# Fitting a nanobody to the ribonuclease P protein

A surface that mixes charged, polar and greasy groups poses a chemical problem: a binder must cover the greasy parts while repaying polar groups for the water they lose. This site on the protein component of ribonuclease P, from Pseudomonadota, combines a lysine-rich loop with a helix bearing both aromatic and polar side chains.

Target sequence: MKVSSLKGNAKFDSIFISNDYQIQAGPFKILLKKNRTNDLSLGLIIPKKKIALASNRNFVKRRVREIIRNEKFLGHDIIFLVKQKIKDFDKTKVKNHINNLKRKLESISNATQSNQ

Starting nanobody: EVQLVESGGGLVQAGGSLRLSCVASGIDVDDSRMAWYRQPPGNERDWVATISDDGTDYADSVKGRFTVSRDNAKNTLYLQMNSLEPEDTATYYCWDAIEEIWGQGTLVTVSS

This is the structural model for those sequences.
Amino acid sequence: MKVSSLKGNAKFDSIFISNDYQIQAGPFKILLKKNRTNDLSLGLIIPKKKIALASNRNFVKRRVREIIRNEKFLGHDIIFLVKQKIKDFDKTKVKNHINNLKRKLESISNATQSNQ
Amino acid sequence: EVQLVESGGGLVQAGGSLRLSCVASGIDVDDSRMAWYRQPPGNERDWVATISDDGTDYADSVKGRFTVSRDNAKNTLYLQMNSLEPEDTATYYCWDAIEEIWGQGTLVTVSS
């Protein structure tokens, strides 16, 4: 299943202004908005001053793409952002935060599907 | 505390130029995704321009006339507006995506 990059700055920014769900875990935040297609797209905001090493930013990007690669999120535009600086980057703590985001995303998806 | 304060609005004749400033505190303009929006009288807020690490982007109606930039030393976002038209009359707002905060706006009036 393909996760496309979110295209268009106006569309990217509009998700911050109007979204269906916001979830947080530690320094991380996800915004989720239903689109009118069957595509799954992802925008990433990972500031260099919040995660300094490129290898660490890539570690986060790979983990985020993994957790959202799910048929349940088809038809959604998703933004992931780092809100807080990670002073001492610890891969185990970061993975735990990202797994917490996964659990919250699955809870939202289950609630919307179970209404049927 | 995170704050965005716009300034530089005013009355200008069509064809003129104006530079808006947005001074930020509590965030680093060089490490964020920031945008200018405008709200014409009696209308909704419209996207104008965005600046991020990926570069800059503009609404079609302002492309080639407006330039968004930032000065990291002054922690300030700018909007250079050239070849102004009466349709550019609006209150202009600075916005930061990460903190999800708006400035209070600065009024630009373009007279013919």

Numbering is sequential along each chain and follows no antibody scheme. All structures and binding effects here are inferred by computation, not observed.

At the start, the binder's CDR1 aspartates face the target's P47–K49 loop. Binder R33, T50 and D57 meet target N9 and D13, while CDR3 reaches target F16, K29 and I45. Each design is compared with the parent sequence, meaning the best so far.

## D31→Q

Does the D31→Q design bind more tightly than the parent sequence?

Prediction: No, less tightly. Binder D31 rests against target P47 and K49 and hydrogen-bonds to the backbone of K48 and K49. With glutamine, which is longer and neutral, no reliable pose emerges. The loop may need a short, charged acceptor.

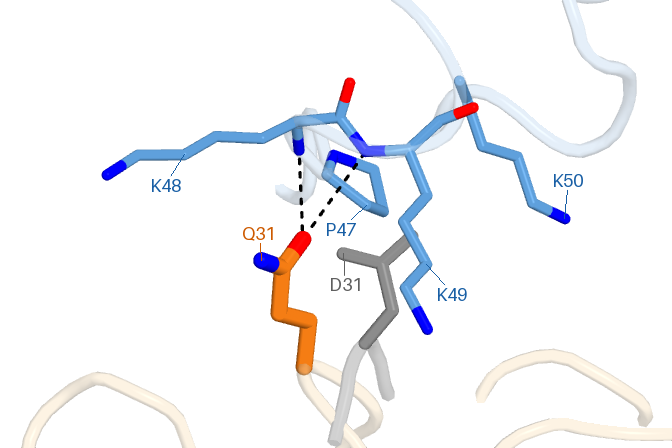
D31→Q beside target P47–K50, with the old side chain gray, the new one orange and target residues blue. Throughout, dashed lines are the polar contacts of just the one model drawn; the text counts only contacts that most of the models share.

## E99→Q

Is E99→Q expected to increase affinity?

Prediction: Yes, an increase is expected. In the binder's CDR3, E99 has no lasting target contact, whereas Q99 hydrogen-bonds to the backbone of target K83. An amide can donate hydrogen bonds, which may explain the benefit. Binder D31 also gains a salt bridge to target K50, while binder E100 stops packing against target F16. The swap is carried forward.

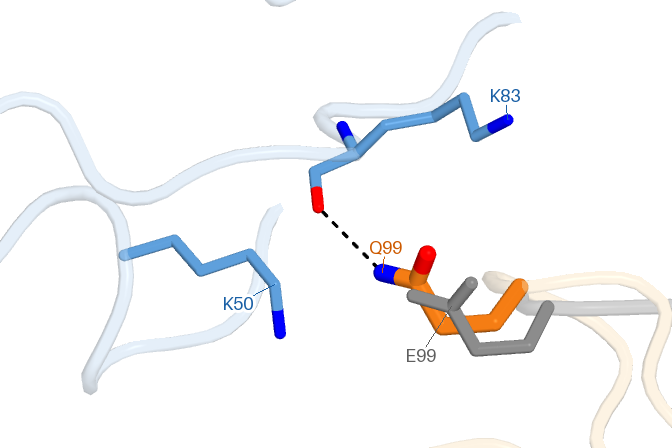
E99→Q with target K50 and K83.

## D30→G and D57→T

Do D30→G and D57→T together reduce affinity?

Prediction: Yes, affinity seems to fall sharply. The swaps remove binder D30's salt bridge to target K49 and replace D57, which sits against target N9. The model cannot place this binder confidently, and either swap could be responsible.

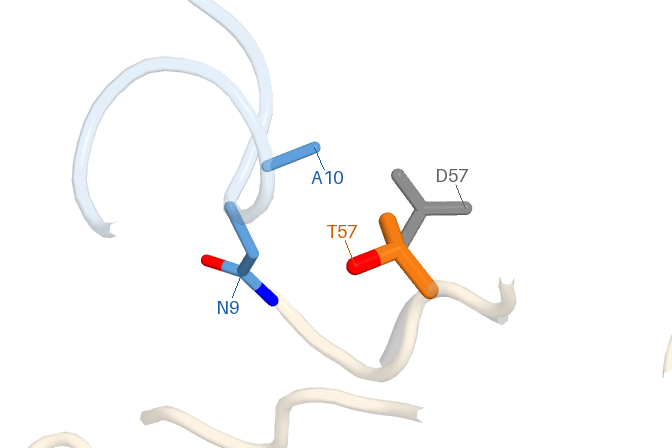
D57→T near target N9 and A10.

## Q99→D

Does Q99→D make the binder hold more tightly?

Prediction: No, far less tightly. The amide that bonds to target K83's backbone becomes a shorter acid, and the pose turns uncertain. Both acids trail glutamine here, suggesting that negative charge is unhelpful despite the nearby lysine.

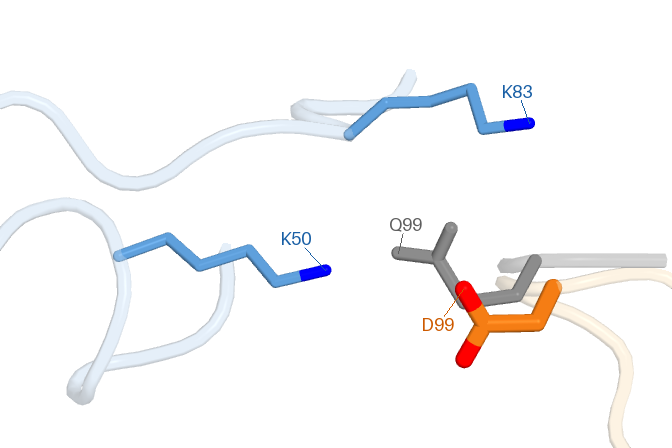
Q99→D with target K50 and K83.

## T50→Y

Is T50→Y expected to raise affinity?

Prediction: No; a large decrease is expected. Binder T50, in CDR2, hydrogen-bonds to target D13. Tyrosine also offers a hydroxyl, but yields no dependable complex. Its ring may be too bulky beside the target helix.

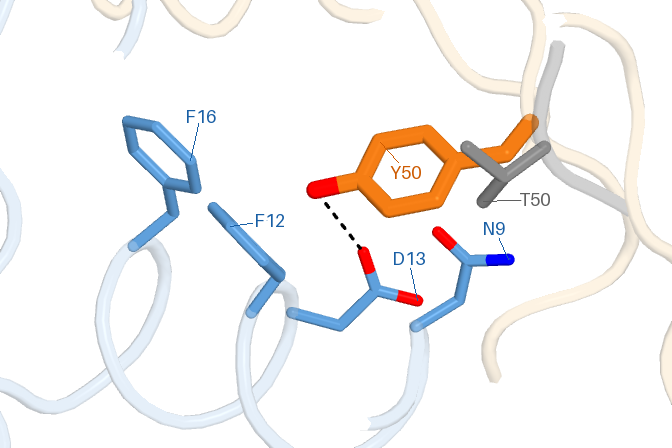
T50→Y near target N9, F12, D13 and F16.

## D28→R and D30→A

Does combining D28→R with D30→A lower affinity?

Prediction: Yes, affinity seems to drop steeply. Both binder aspartates form salt bridges with target K49. One becomes positive and the other neutral, leaving no convincing pose. Lost charge pairing is a likely cause, though neither swap is isolated.

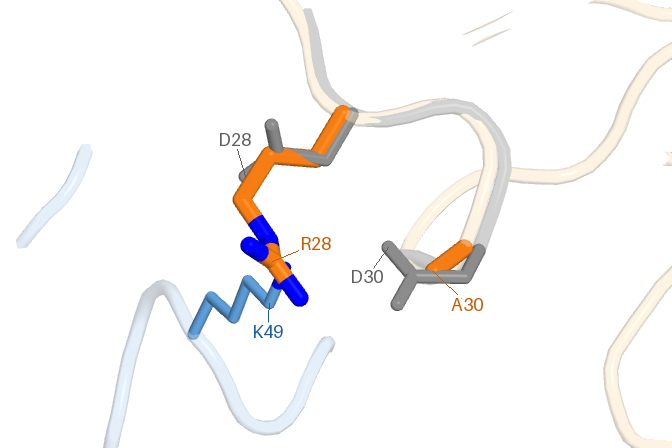
D28→R and D30→A by target K49, overlaid on the parent's pose.

## T50→I

Does the T50→I design bind more tightly than its parent?

Prediction: No, less tightly. Isoleucine gives up the hydrogen bond to target D13 and packs against target N9 instead. It branches like threonine but is larger, and may fit the space less comfortably.

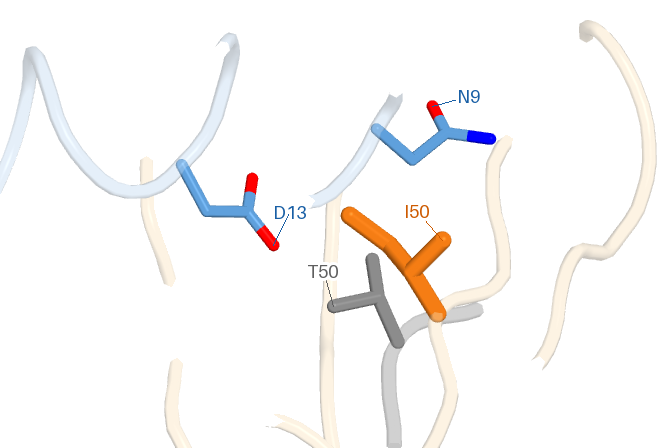
T50→I with target N9 and D13.

## D31→L

Should D31→L increase affinity?

Prediction: No; a large decrease is expected, with no trustworthy pose. Leucine resembles aspartate in outline, but its side chain can neither hydrogen-bond to the target loop's backbone nor pair with target K50. Shape alone appears insufficient.

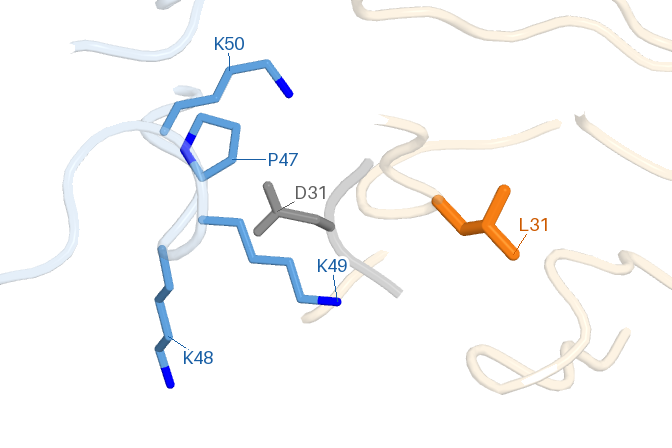
D31→L by target P47–K50, overlaid on the parent's pose.

## T50→N

Does T50→N reduce affinity?

Prediction: Yes, affinity seems to decrease. Binder N50 keeps the hydrogen bond to target D13 and adds packing against target N9, so the contacts do not explain the loss.

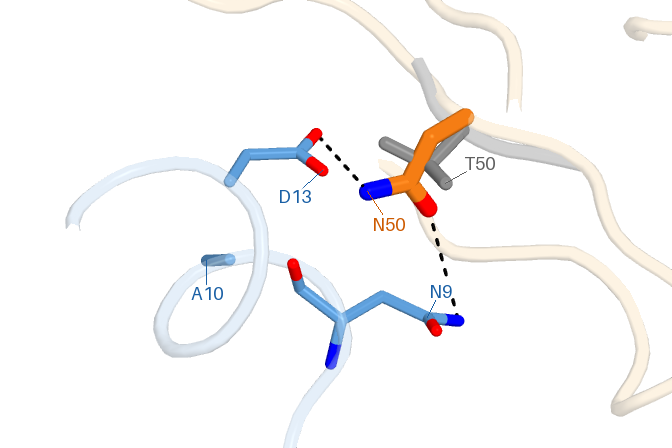
T50→N among target N9, A10 and D13.

## D28→F and D31→R

Do D28→F and D31→R together tighten binding?

Prediction: No, binding is far weaker, and the binder's placement is unresolved. Phenylalanine cannot keep D28's salt bridge to target K49, and arginine puts positive charge where D31 pairs with target K50. Either change could disrupt the hold on this loop.

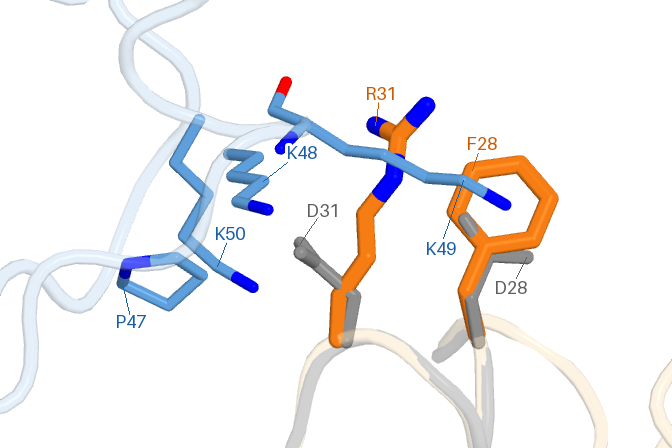
D28→F and D31→R by target P47–K50, overlaid on the parent's pose.

## R33→Q and I98→E

Are R33→Q and I98→E expected to increase affinity?

Prediction: No; a large decrease is expected. Binder R33 hydrogen-bonds to target N9, lies against F12 and forms a salt bridge with D13. Binder I98 nestles against target I45 and L81. The swaps remove a charge partner and bring an acid to a greasy patch. No clear pose results, and their effects cannot be separated.

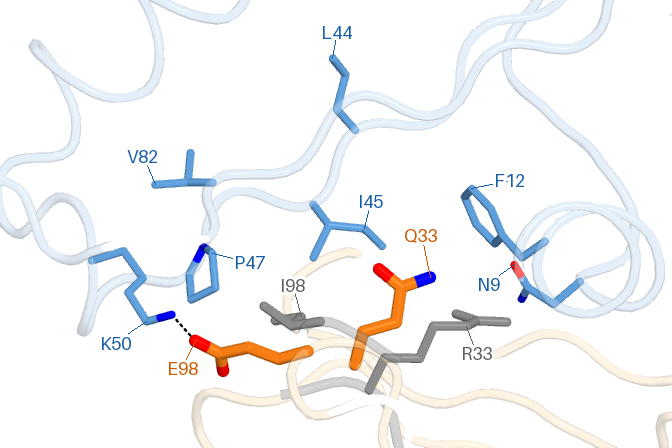
R33→Q and I98→E with target residues including N9, F12, I45 and P47.

## T50→R

Does T50→R cost the binder affinity?

Prediction: Yes, affinity seems to fall greatly. Arginine could in principle replace threonine's hydrogen bond to target D13 with a salt bridge, but the model finds no credible arrangement. As with tyrosine, bulk may be the obstacle.

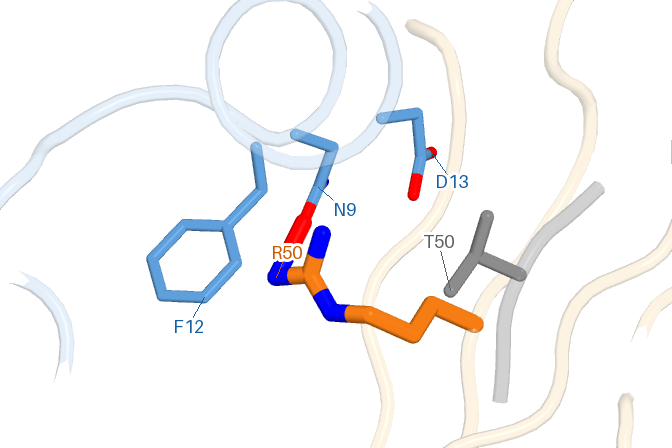
T50→R near target N9, F12 and D13.

## T56→S

Does the T56→S design bind more tightly than the parent sequence?

Prediction: No, about as tightly. Both side chains only graze target N9, so removing a methyl group from this edge of the binder's CDR2 changes little. The parent keeps T56.

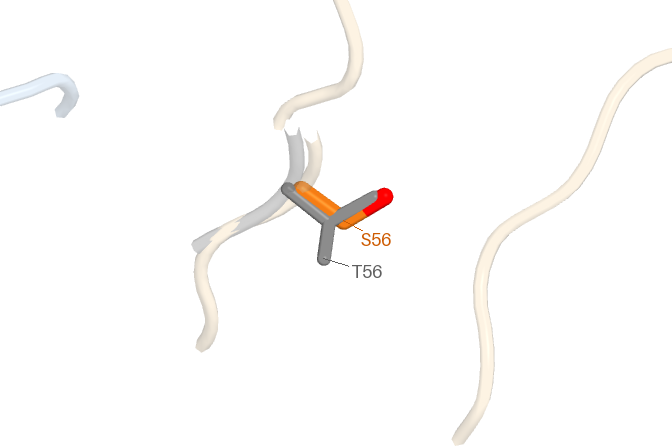
T56→S, with no target residue close enough to draw.

## T50→V

Is T50→V expected to increase affinity?

Prediction: Yes, a large increase is expected. Valine replaces threonine's hydroxyl with a methyl, trading the hydrogen bond to target D13 for packing against target N9. Elsewhere, binder R33 now packs against target I45, binder W47 against target D13, and binder D31 gains a backbone hydrogen bond with target K50.

Isoleucine makes the same trade yet fares worse, as do asparagine, tyrosine and arginine. The likely preference is for a nonpolar side chain of about threonine's size. V50 joins Q99 in the parent sequence.

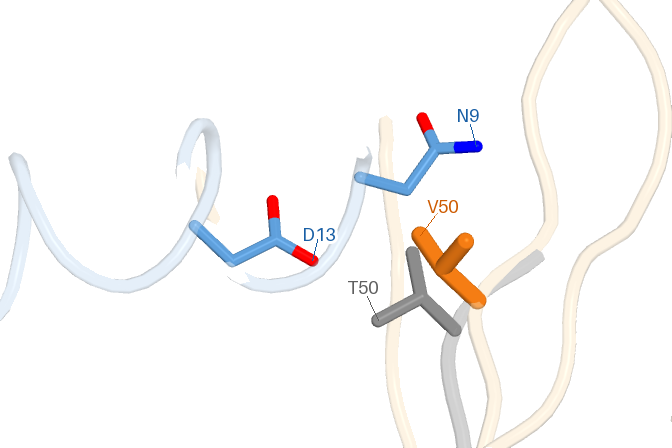
T50→V with target N9 and D13.

## D30→N and D57→N

Do D30→N and D57→N reduce affinity?

Prediction: Yes, affinity seems to drop sharply, and the pose is in doubt. Binder D30 pairs with target K49, while D57 hydrogen-bonds to target N9. Asparagine preserves their size but removes their charge, suggesting that a carboxylate matters in at least one place.

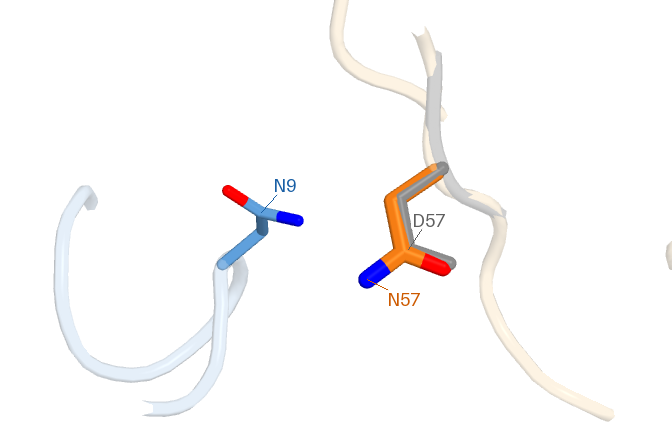
D57→N by target N9, overlaid on the parent's pose.

## D30→E and D31→K

Does the design with D30→E and D31→K bind more tightly?

Prediction: No, far less tightly, with no settled pose. Glutamate lengthens the acid facing target K49, while lysine reverses the charge facing target K50. The earlier D31 swaps make the lysine suspect, but glutamate's own effect is unknown.

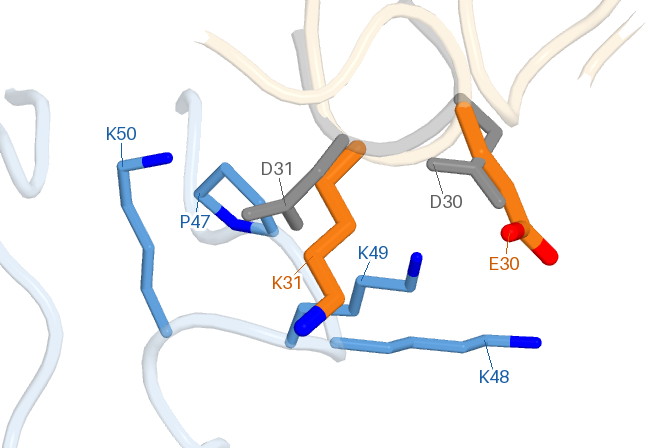
D30→E and D31→K by target P47–K50, overlaid on the parent's pose.

## D31→T

Is D31→T expected to improve affinity?

Prediction: No; a large decrease is expected, and the complex is poorly defined. Threonine is small and polar, but cannot reproduce aspartate's salt bridge to target K50 and may miss its bond to K49's backbone. Polarity alone seems inadequate.

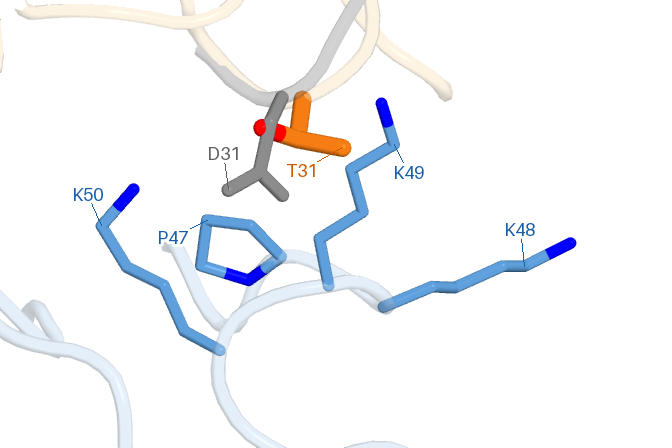
D31→T by target P47–K50, overlaid on the parent's pose.

## D57→S

Does D57→S reduce affinity?

Prediction: Yes, affinity seems to decrease greatly. Binder D57 both touches and hydrogen-bonds to target N9, and with serine no reliable pose remains. This lone swap shows that position 57 matters in the model, probably through the carboxylate's reach or charge.

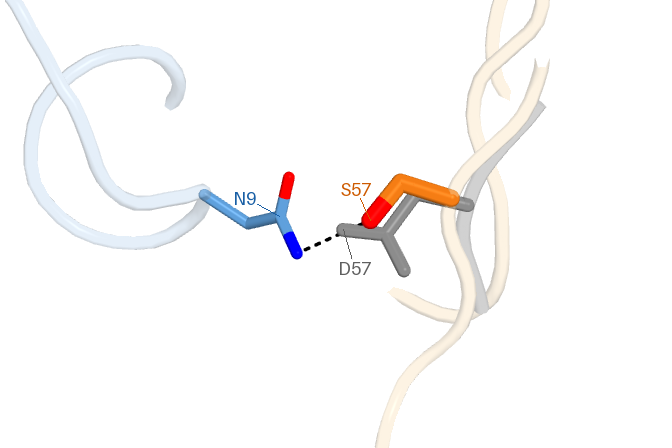
D57→S near target N9.

## S52→D and D53→N

Do S52→D and D53→N together give tighter binding?

Prediction: Yes, tighter. The swaps shift a negative charge one position along the binder's CDR2. S52 has no lasting target contact and D53 only brushes target P47 and K48; neither replacement makes a steady contact.

Binder D28 now packs against target K49, and binder D31 against P47 and K48, though D31 loses its salt bridge and backbone hydrogen bond with K50. The benefit may be indirect, and neither swap can be credited alone. Both are kept.

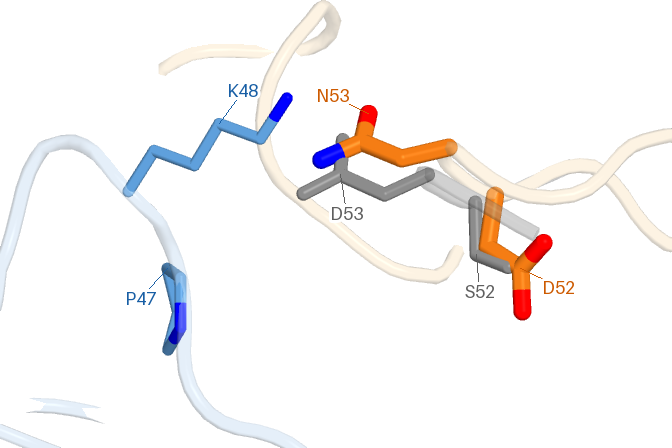
S52→D and D53→N near target P47 and K48.

## What this target wants from a binder

The best design combines T50→V, S52→D, D53→N and E99→Q. It is predicted to bind far more tightly than the starting nanobody, with a confidently modelled interface.

Final sequence: EVQLVESGGGLVQAGGSLRLSCVASGIDVDDSRMAWYRQPPGNERDWVAVIDNDGTDYADSVKGRFTVSRDNAKNTLYLQMNSLEPEDTATYYCWDAIQEIWGQGTLVTVSS

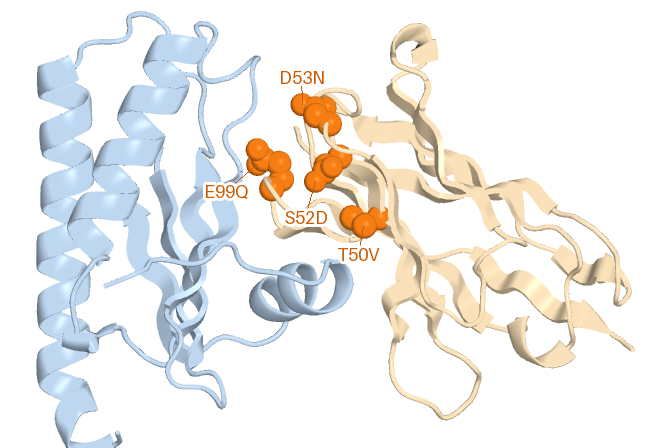
The final complex, with the target pale blue, the binder pale orange and side chains that differ from the start as orange spheres.

At the target's lysine-rich loop, the predictions favor an acidic CDR1. Binder D31 hydrogen-bonds to the backbone of target K48 and K49, and every replacement tried fares worse. Binder D30 pairs with target K49 and D28 packs against it, although neither is tested alone.

At the target helix, they favor compact, nonpolar valine at binder position 50 and aspartate at 57, both against target N9. Binder R33 supplies a positive partner for target D13, which W47 also contacts. Binder W95 and A97 cover target F16, W102 covers I17, and I98 meets I45 and P47. The case for these last residues, and for R33 and W47, rests mainly on modelled contacts.

In CDR3, neutral glutamine is favored at 99, although its bond to the target is absent from the final model. There, binder I98 makes a backbone hydrogen bond with target K83, and E100 pairs with target K29 and K83. In CDR2, D52 and N53 are favored as a pair, and position 56 tolerates serine.

The predictions argue against stripping acids from CDR1 or position 57, putting anything larger than valine at 50, or placing an acid at 99.